Nanobody substitutions against a LysR family substrate-binding protein

The target is a protein from Hyphomicrobiales that contains a LysR family substrate-binding domain. The nanobody's site spans a helix and nearby strands and loops, offering nonpolar patches, charged side chains and exposed backbone.

Target sequence: MEQARLRARRIAQGEVGTLHVGFNEIAGRRREMPRFLQAFRNAYPEISLQLHFMMSQLQIDALRKGDLDAGFVLRHRGERTEFRTIRVGEDNFVIALPSDSRLAHRTEITLADLDGQSIIMPNPRNNAVTHERLTNMLREAGVSLQVTQFADNENTIMNLVDAGMGLAFLNRSICPGKDQGIILRPLAEFSLPVDLELVWRDSITNPALTLFVNLVRRMAGDADLADSLMETGMA

Starting nanobody, 114 residues: QVQLQESGGGLVQAGGSLRLSCAASGSDFSNAAMGWYRQAPGKQREFVAISNSRRTLYAGSVKGRFTISRDNAKNTVYLQMNSLEPEDTAVYYCNVVVDNKQYWGQGTQVTVSA

Modelled complex:
Amino acid sequence: MEQARLRARRIAQGEVGTLHVGFNEIAGRRREMPRFLQAFRNAYPEISLQLHFMMSQLQIDALRKGDLDAGFVLRHRGERTEFRTIRVGEDNFVIALPSDSRLAHRTEITLADLDGQSIIMPNPRNNAVTHERLTNMLREAGVSLQVTQFADNENTIMNLVDAGMGLAFLNRSICPGKDQGIILRPLAEFSLPVDLELVWRDSITNPALTLFVNLVRRMAGDADLADSLMETGMA
Amino acid sequence: QVQLQESGGGLVQAGGSLRLSCAASGSDFSNAAMGWYRQAPGKQREFVAISNSRRTLYAGSVKGRFTISRDNAKNTVYLQMNSLEPEDTAVYYCNVVVDNKQYWGQGTQVTVSA
């Protein structure tokens, strides 16, 4: 069999090429994206993976322009989208507080504990749904906050909390560096889940994207199947 | 109970310098964050600088030109403002965070003329 004929087939099937994938801070800190990318690199070593660190809204803009093939973003449940999606993980919001806060001794924080506290909120221009969901949750609980700063990303939020500017909502999956003086505590009585999703345009023009999407879908399905086989005692 | 007394504002030409100070009283400030915000006419209040025992942070627009410092014996925070630009014209507010509650000074006007 000629090597040129085999390579031409692989090119036509999308097994050679470039794939542009966006990711935000949370996706980069979680295990799901690295596992998918490693499996993809092993399965399709002739595809160049180009990774782009971007906030979710910038990824959406890049997807519209065709500058990204796919993106790993966090989305609130019930949030509308023009894109195709695969849910690959689940996260939730917790309270970030300075390690020397009087609230640090608590195992969890109630919404009433936040009343009158200094807080850092997500910027509504860049995180409109998150800001709306948090604001509604606080209003329904009768909580009044002293907003000291809006912030656009999780690393900035951590630095501001560490500097003592206030409390903040952060994703549970975030892991503060050991030299950062912040502590994460769950919220009592409330859950504000967000899903980690792979998103892409409905119209696929890059055949390598099809391979990536299929791999991610299979890996999510294999995890469900493995759990079912464990239940029945079958491996 | 928490009282903040600001001083040091005024009129200065572009390229000049001013030093703001804010003395805090009425609480234990050993774990307090102390800092500065500013508000120009018709704009939202914006962060300038903050310092606690672990960190010092600056807004990008002032980094390299402004320096925050503290005298913990006097419970006083300072803002040294160098290379002032007309865009730095604002009311500057002292801000102190104690037990995750914030307190504000009355503000001091800084005016930078072209």

All structures and binding effects here are computed rather than measured, and they may be mistaken. Each variant is made from the best design so far and compared with it.

What is the verdict on A33R, in the binder's CDR1 loop? It is predicted to be detrimental. Alanine rests against target G164, whereas the arginine variant has no reliably modelled position on the target. Glycine allows a close approach to the backbone, so there is probably little room for a long side chain.

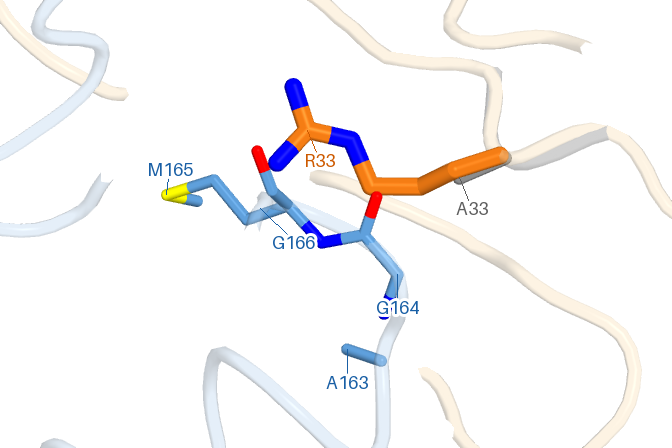
A33R is laid onto the earlier design's pose, with the old side chain gray, the new one orange and target A163, G164, M165 and G166 blue. Here and below, any dashes link polar atoms that lie close in one sampled model; only those that persist from model to model count as bonds in the text.

Does R54Y, in CDR2, improve, impair or maintain binding? The prediction is that it impairs binding. Arginine forms salt bridges with target D100 and D162 and a hydrogen bond to the latter's backbone. Tyrosine yields no dependable complex, plausibly because a neutral ring cannot complement this acidic pair.

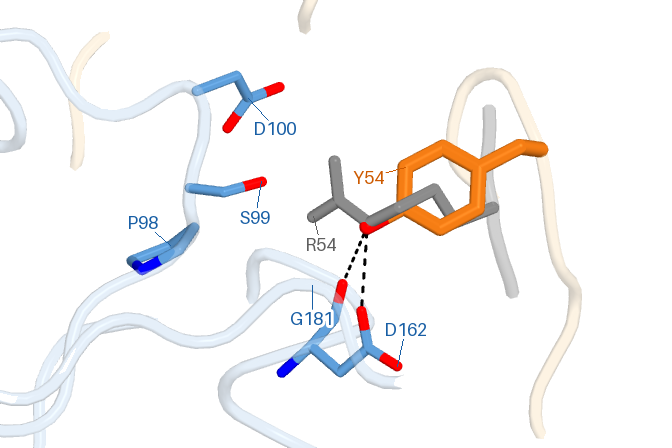
R54Y is shown with target P98, D100, D162 and G181.

How does A33Y, in CDR1, affect recognition of the target? Predicted recognition suffers. Alanine's contact with target G164 gives way to an uncertain binding arrangement. Tyrosine and arginine differ chemically but are both large, which suggests that size is the difficulty.

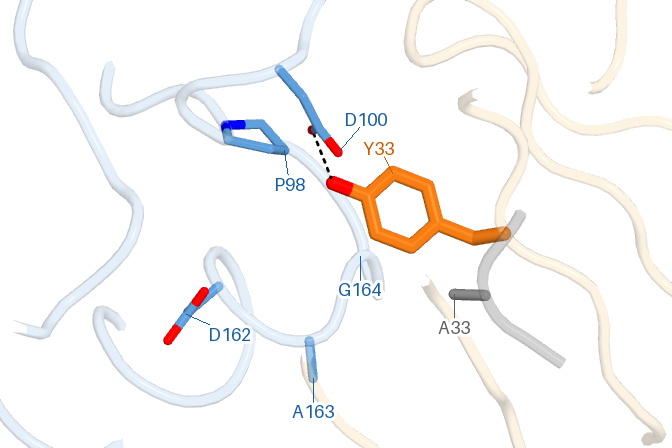
A33Y is shown with target D100, D162, A163 and G164.

Is F29L, in CDR1, affinity-enhancing, affinity-reducing or affinity-neutral? It is computed to be affinity-enhancing and is carried forward. Neither phenylalanine nor leucine touches the target consistently, although binder N100 gains a contact with target Q117. The smaller side chain might alter how the loops settle, but direct contacts do not explain the gain.

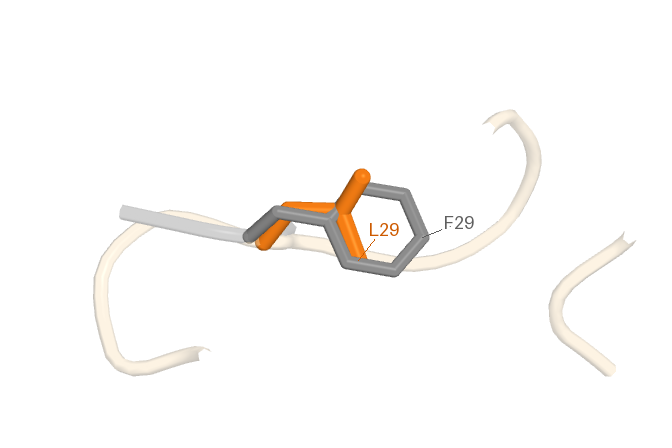
F29L is shown with no target residue near enough to draw.

What is the binding outcome of R54Q, in CDR2? A large reduction is predicted. Glutamine can donate hydrogen bonds, but it lacks the charge behind arginine's salt bridges to target D100 and D162. The variant cannot be placed with confidence, suggesting that polarity alone is insufficient.

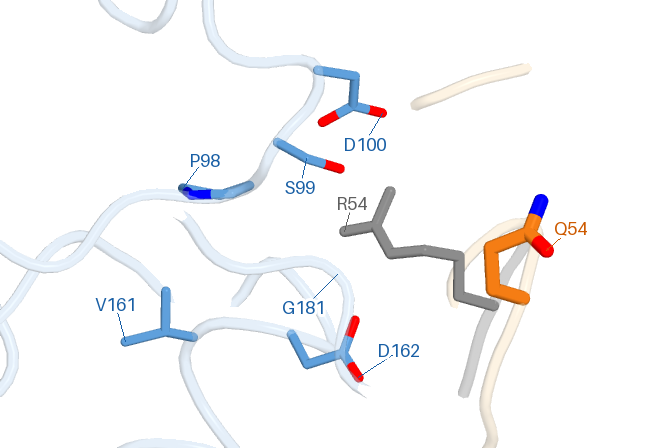
R54Q is laid onto the earlier design's pose beside target P98, D100, D162 and G181.

What does R54K do to binding? It greatly weakens predicted binding and leaves no convincing complex. Lysine retains the positive charge, so target D100 and D162 seem to need more than that. Taken with tyrosine and glutamine, this points to arginine's broad guanidinium group, which can donate hydrogen bonds in several directions at once.

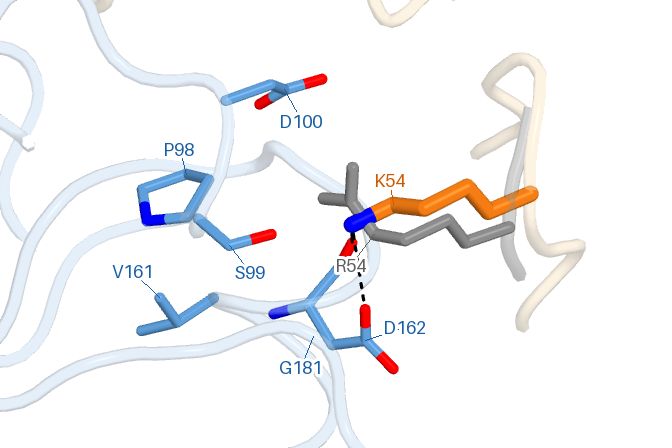
R54K is shown with target P98, D100, D162 and G181.

What is the verdict on N52T, in CDR2? It is predicted to be highly detrimental. Asparagine hydrogen-bonds to the backbone of target D162 and A163 and lies against the latter. With threonine, the binder's placement is unresolved. This shorter, branched side chain probably cannot reach the same backbone atoms.

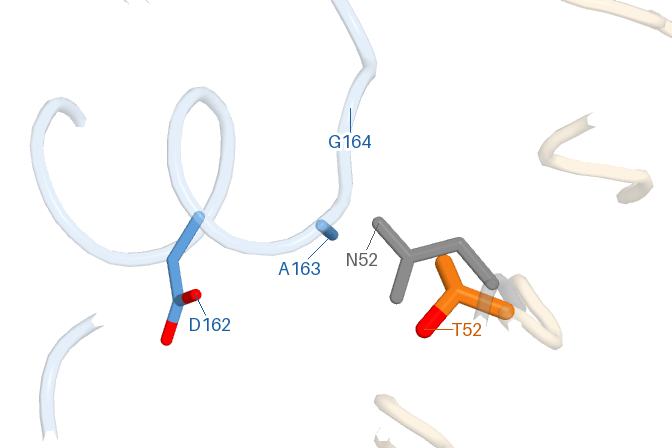
N52T is shown with target D162, A163 and G164.

Does D99Y, in CDR3, improve, impair or maintain binding? It is expected to impair binding severely. Aspartate forms a salt bridge with target R102 in the starting design, but only grazes target R102 and Q117 in the best design so far. The tyrosine variant has no trustworthy pose. Such light contacts hardly explain so large a loss, though the ring may be difficult to accommodate.

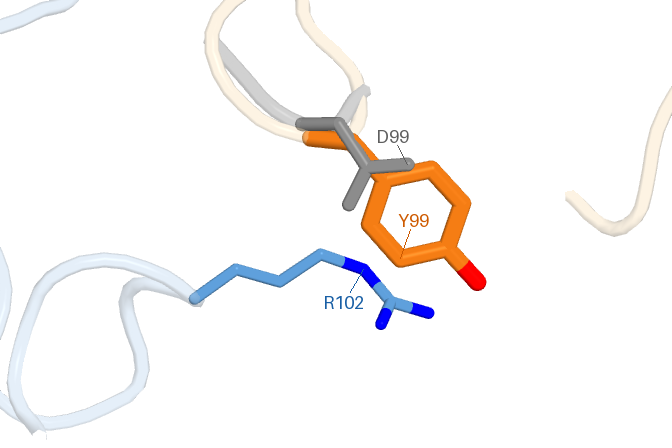
D99Y is shown with target R102.

How does I50L, in CDR2, affect recognition? Predicted recognition suffers greatly. Isoleucine sits against target M165, while leucine gives no well-defined complex. The two are equal in size and similarly hydrophobic, so the position of the branch probably matters to the fit.

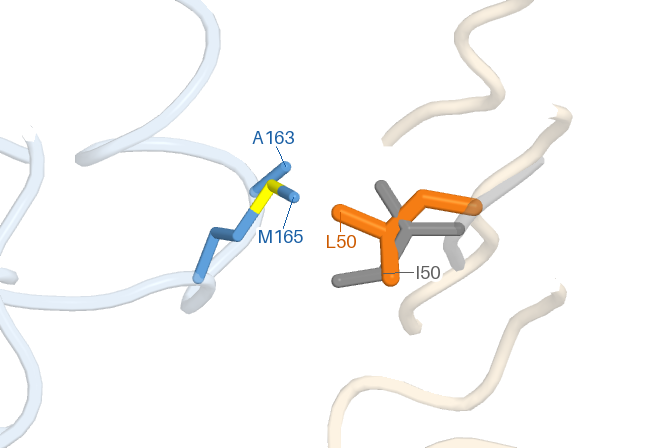
I50L is shown with target A163 and M165.

How would you categorise the effect of L57V, in CDR2, on affinity? It is modelled as strongly affinity-enhancing and is kept alongside F29L. Leucine touches target N159, L160 and A163, and valine retains the first two. Meanwhile, binder F47 gains packing against target L160, and binder R55 gains a salt bridge to target D179 and a hydrogen bond to its backbone. A shorter nonpolar side chain may let its neighbours settle closer to the target.

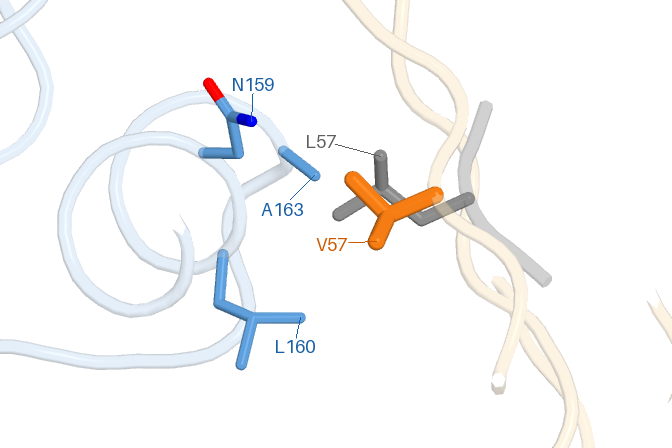
L57V is shown with target N159, L160 and A163.

What is the binding outcome of Q102H, in CDR3? An improvement is predicted, and the substitution joins the best design so far. Glutamine hydrogen-bonds to target S118 and the backbone of target M165, and lies against target S118 and T148. Histidine gives up the serine contacts, keeps the others and adds packing against target M165, while binder N100 now rests on target S118. The compact ring seems to combine hydrogen bonding with a useful surface for the methionine.

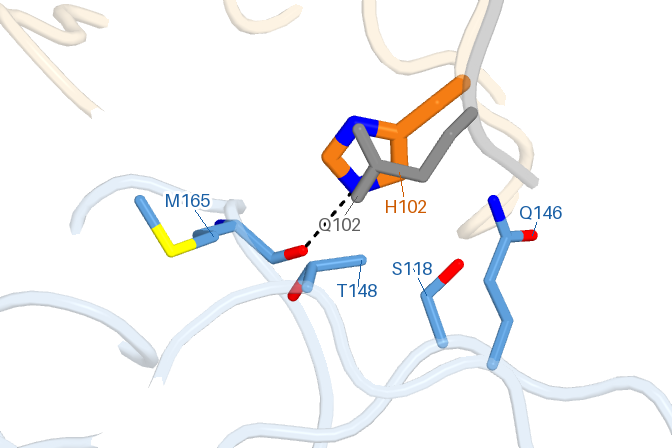
Q102H is shown with target S118, Q146, T148 and M165.

What does V57T, in CDR2, do to binding? It weakens predicted binding. Threonine keeps valine's contact with target L160 but loses target N159, and binder N100 no longer touches target L167. Because threonine roughly matches valine's shape, with a hydroxyl replacing a methyl, the position appears to prefer a side chain that is nonpolar as well as compact.

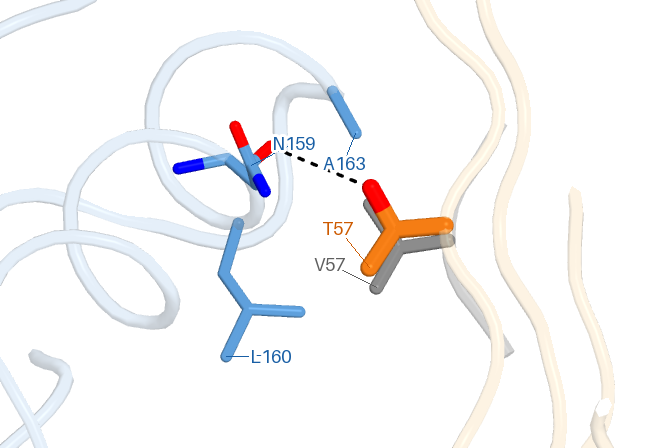
V57T is shown with target N159, L160 and A163.

Does R55I, in CDR2, improve, impair or maintain binding? It is expected to leave binding about the same, and it is not carried forward. Isoleucine preserves the packing against target N159, D162 and A163, but loses arginine's hydrogen bonds and its salt bridges to target D162 and D179. Binder R54 also loses its bridge to target D100 while gaining contact with target G181. Packing may therefore matter more than charge at binder position 55.

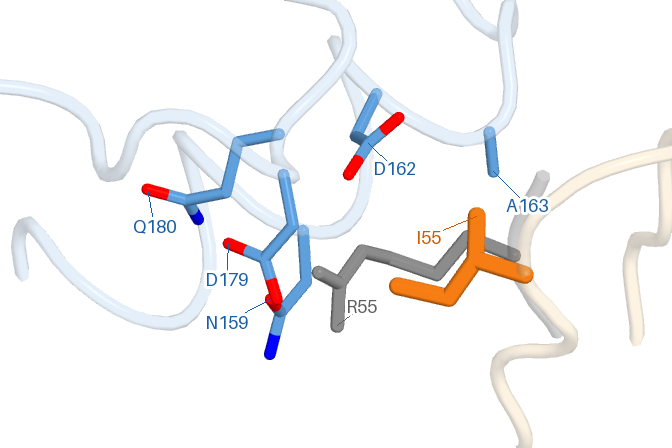
R55I is shown with target N159, D162, A163 and D179.

How does D99I, in CDR3, affect recognition? Predicted recognition suffers. In the best design so far, aspartate forms a salt bridge with target R102. Isoleucine makes no lasting target contact, and binder N100 loses its packing against target L167. Together with the tyrosine result, this suggests that a small acidic residue suits the position.

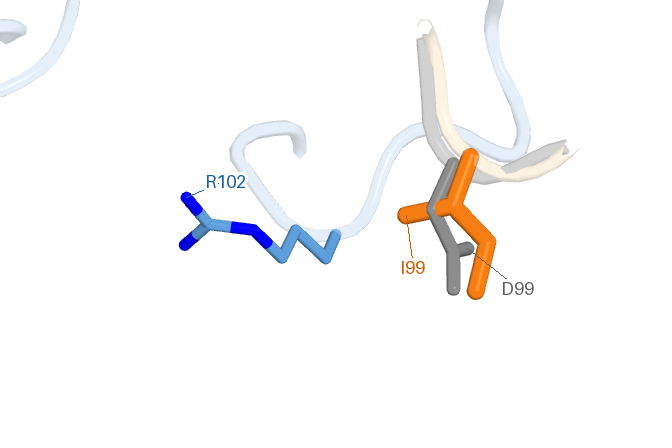
D99I is shown with target R102.

Is H102W, in CDR3, affinity-enhancing, affinity-reducing or affinity-neutral? It is computed to be strongly affinity-reducing. Tryptophan still touches target T148 and M165, and even adds packing and a hydrogen bond with target S118. However, histidine's bond to the backbone of target M165 disappears, as do the backbone-mediated bonds between binder N100 and target S118. The larger ring probably disturbs the loop's alignment, costing more than its new contacts return.

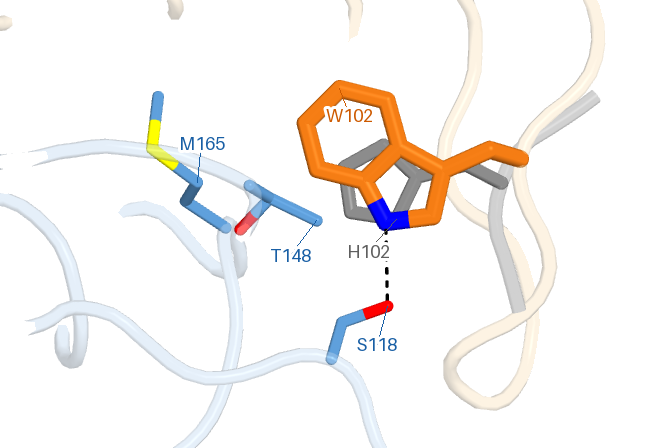
H102W is shown with target S118, T148 and M165.

The best design overall is F29L+L57V+Q102H. It is predicted to bind far better than the starting nanobody, and its interface is modelled with confidence.

Final sequence: QVQLQESGGGLVQAGGSLRLSCAASGSDLSNAAMGWYRQAPGKQREFVAISNSRRTVYAGSVKGRFTISRDNAKNTVYLQMNSLEPEDTAVYYCNVVVDNKHYWGQGTQVTVSA

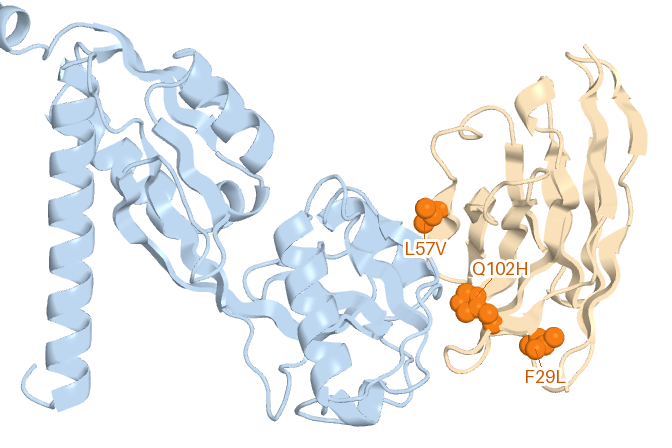
The final complex shows the target in pale blue and the binder in pale orange, with the side chains of F29L+L57V+Q102H as orange spheres.

Against this target, the predictions favor a binder anchored through CDR2, with arginine at 54 for target D100 and D162 and asparagine at 52 for the backbone of target D162 and A163. Around these, they favor closely fitted nonpolar side chains: alanine at binder position 33 against target G164, isoleucine at 50 against target M165, and valine at 57 against target N159 and L160. Binder F47 adds framework packing, while binder position 55 accepts either arginine or isoleucine.

In the binder's CDR3, the predictions favor aspartate at 99 for target R102 and histidine at 102 for target T148 and M165, with binder N100 keeping its hydrogen bonds to target S118. Away from direct contact, leucine is preferred to phenylalanine at binder position 29. The binder changes they discourage are added bulk at 33, tryptophan at 102, a polar side chain at 57 and large hydrophobic residues at 99, along with the seemingly conservative R54K, N52T and I50L.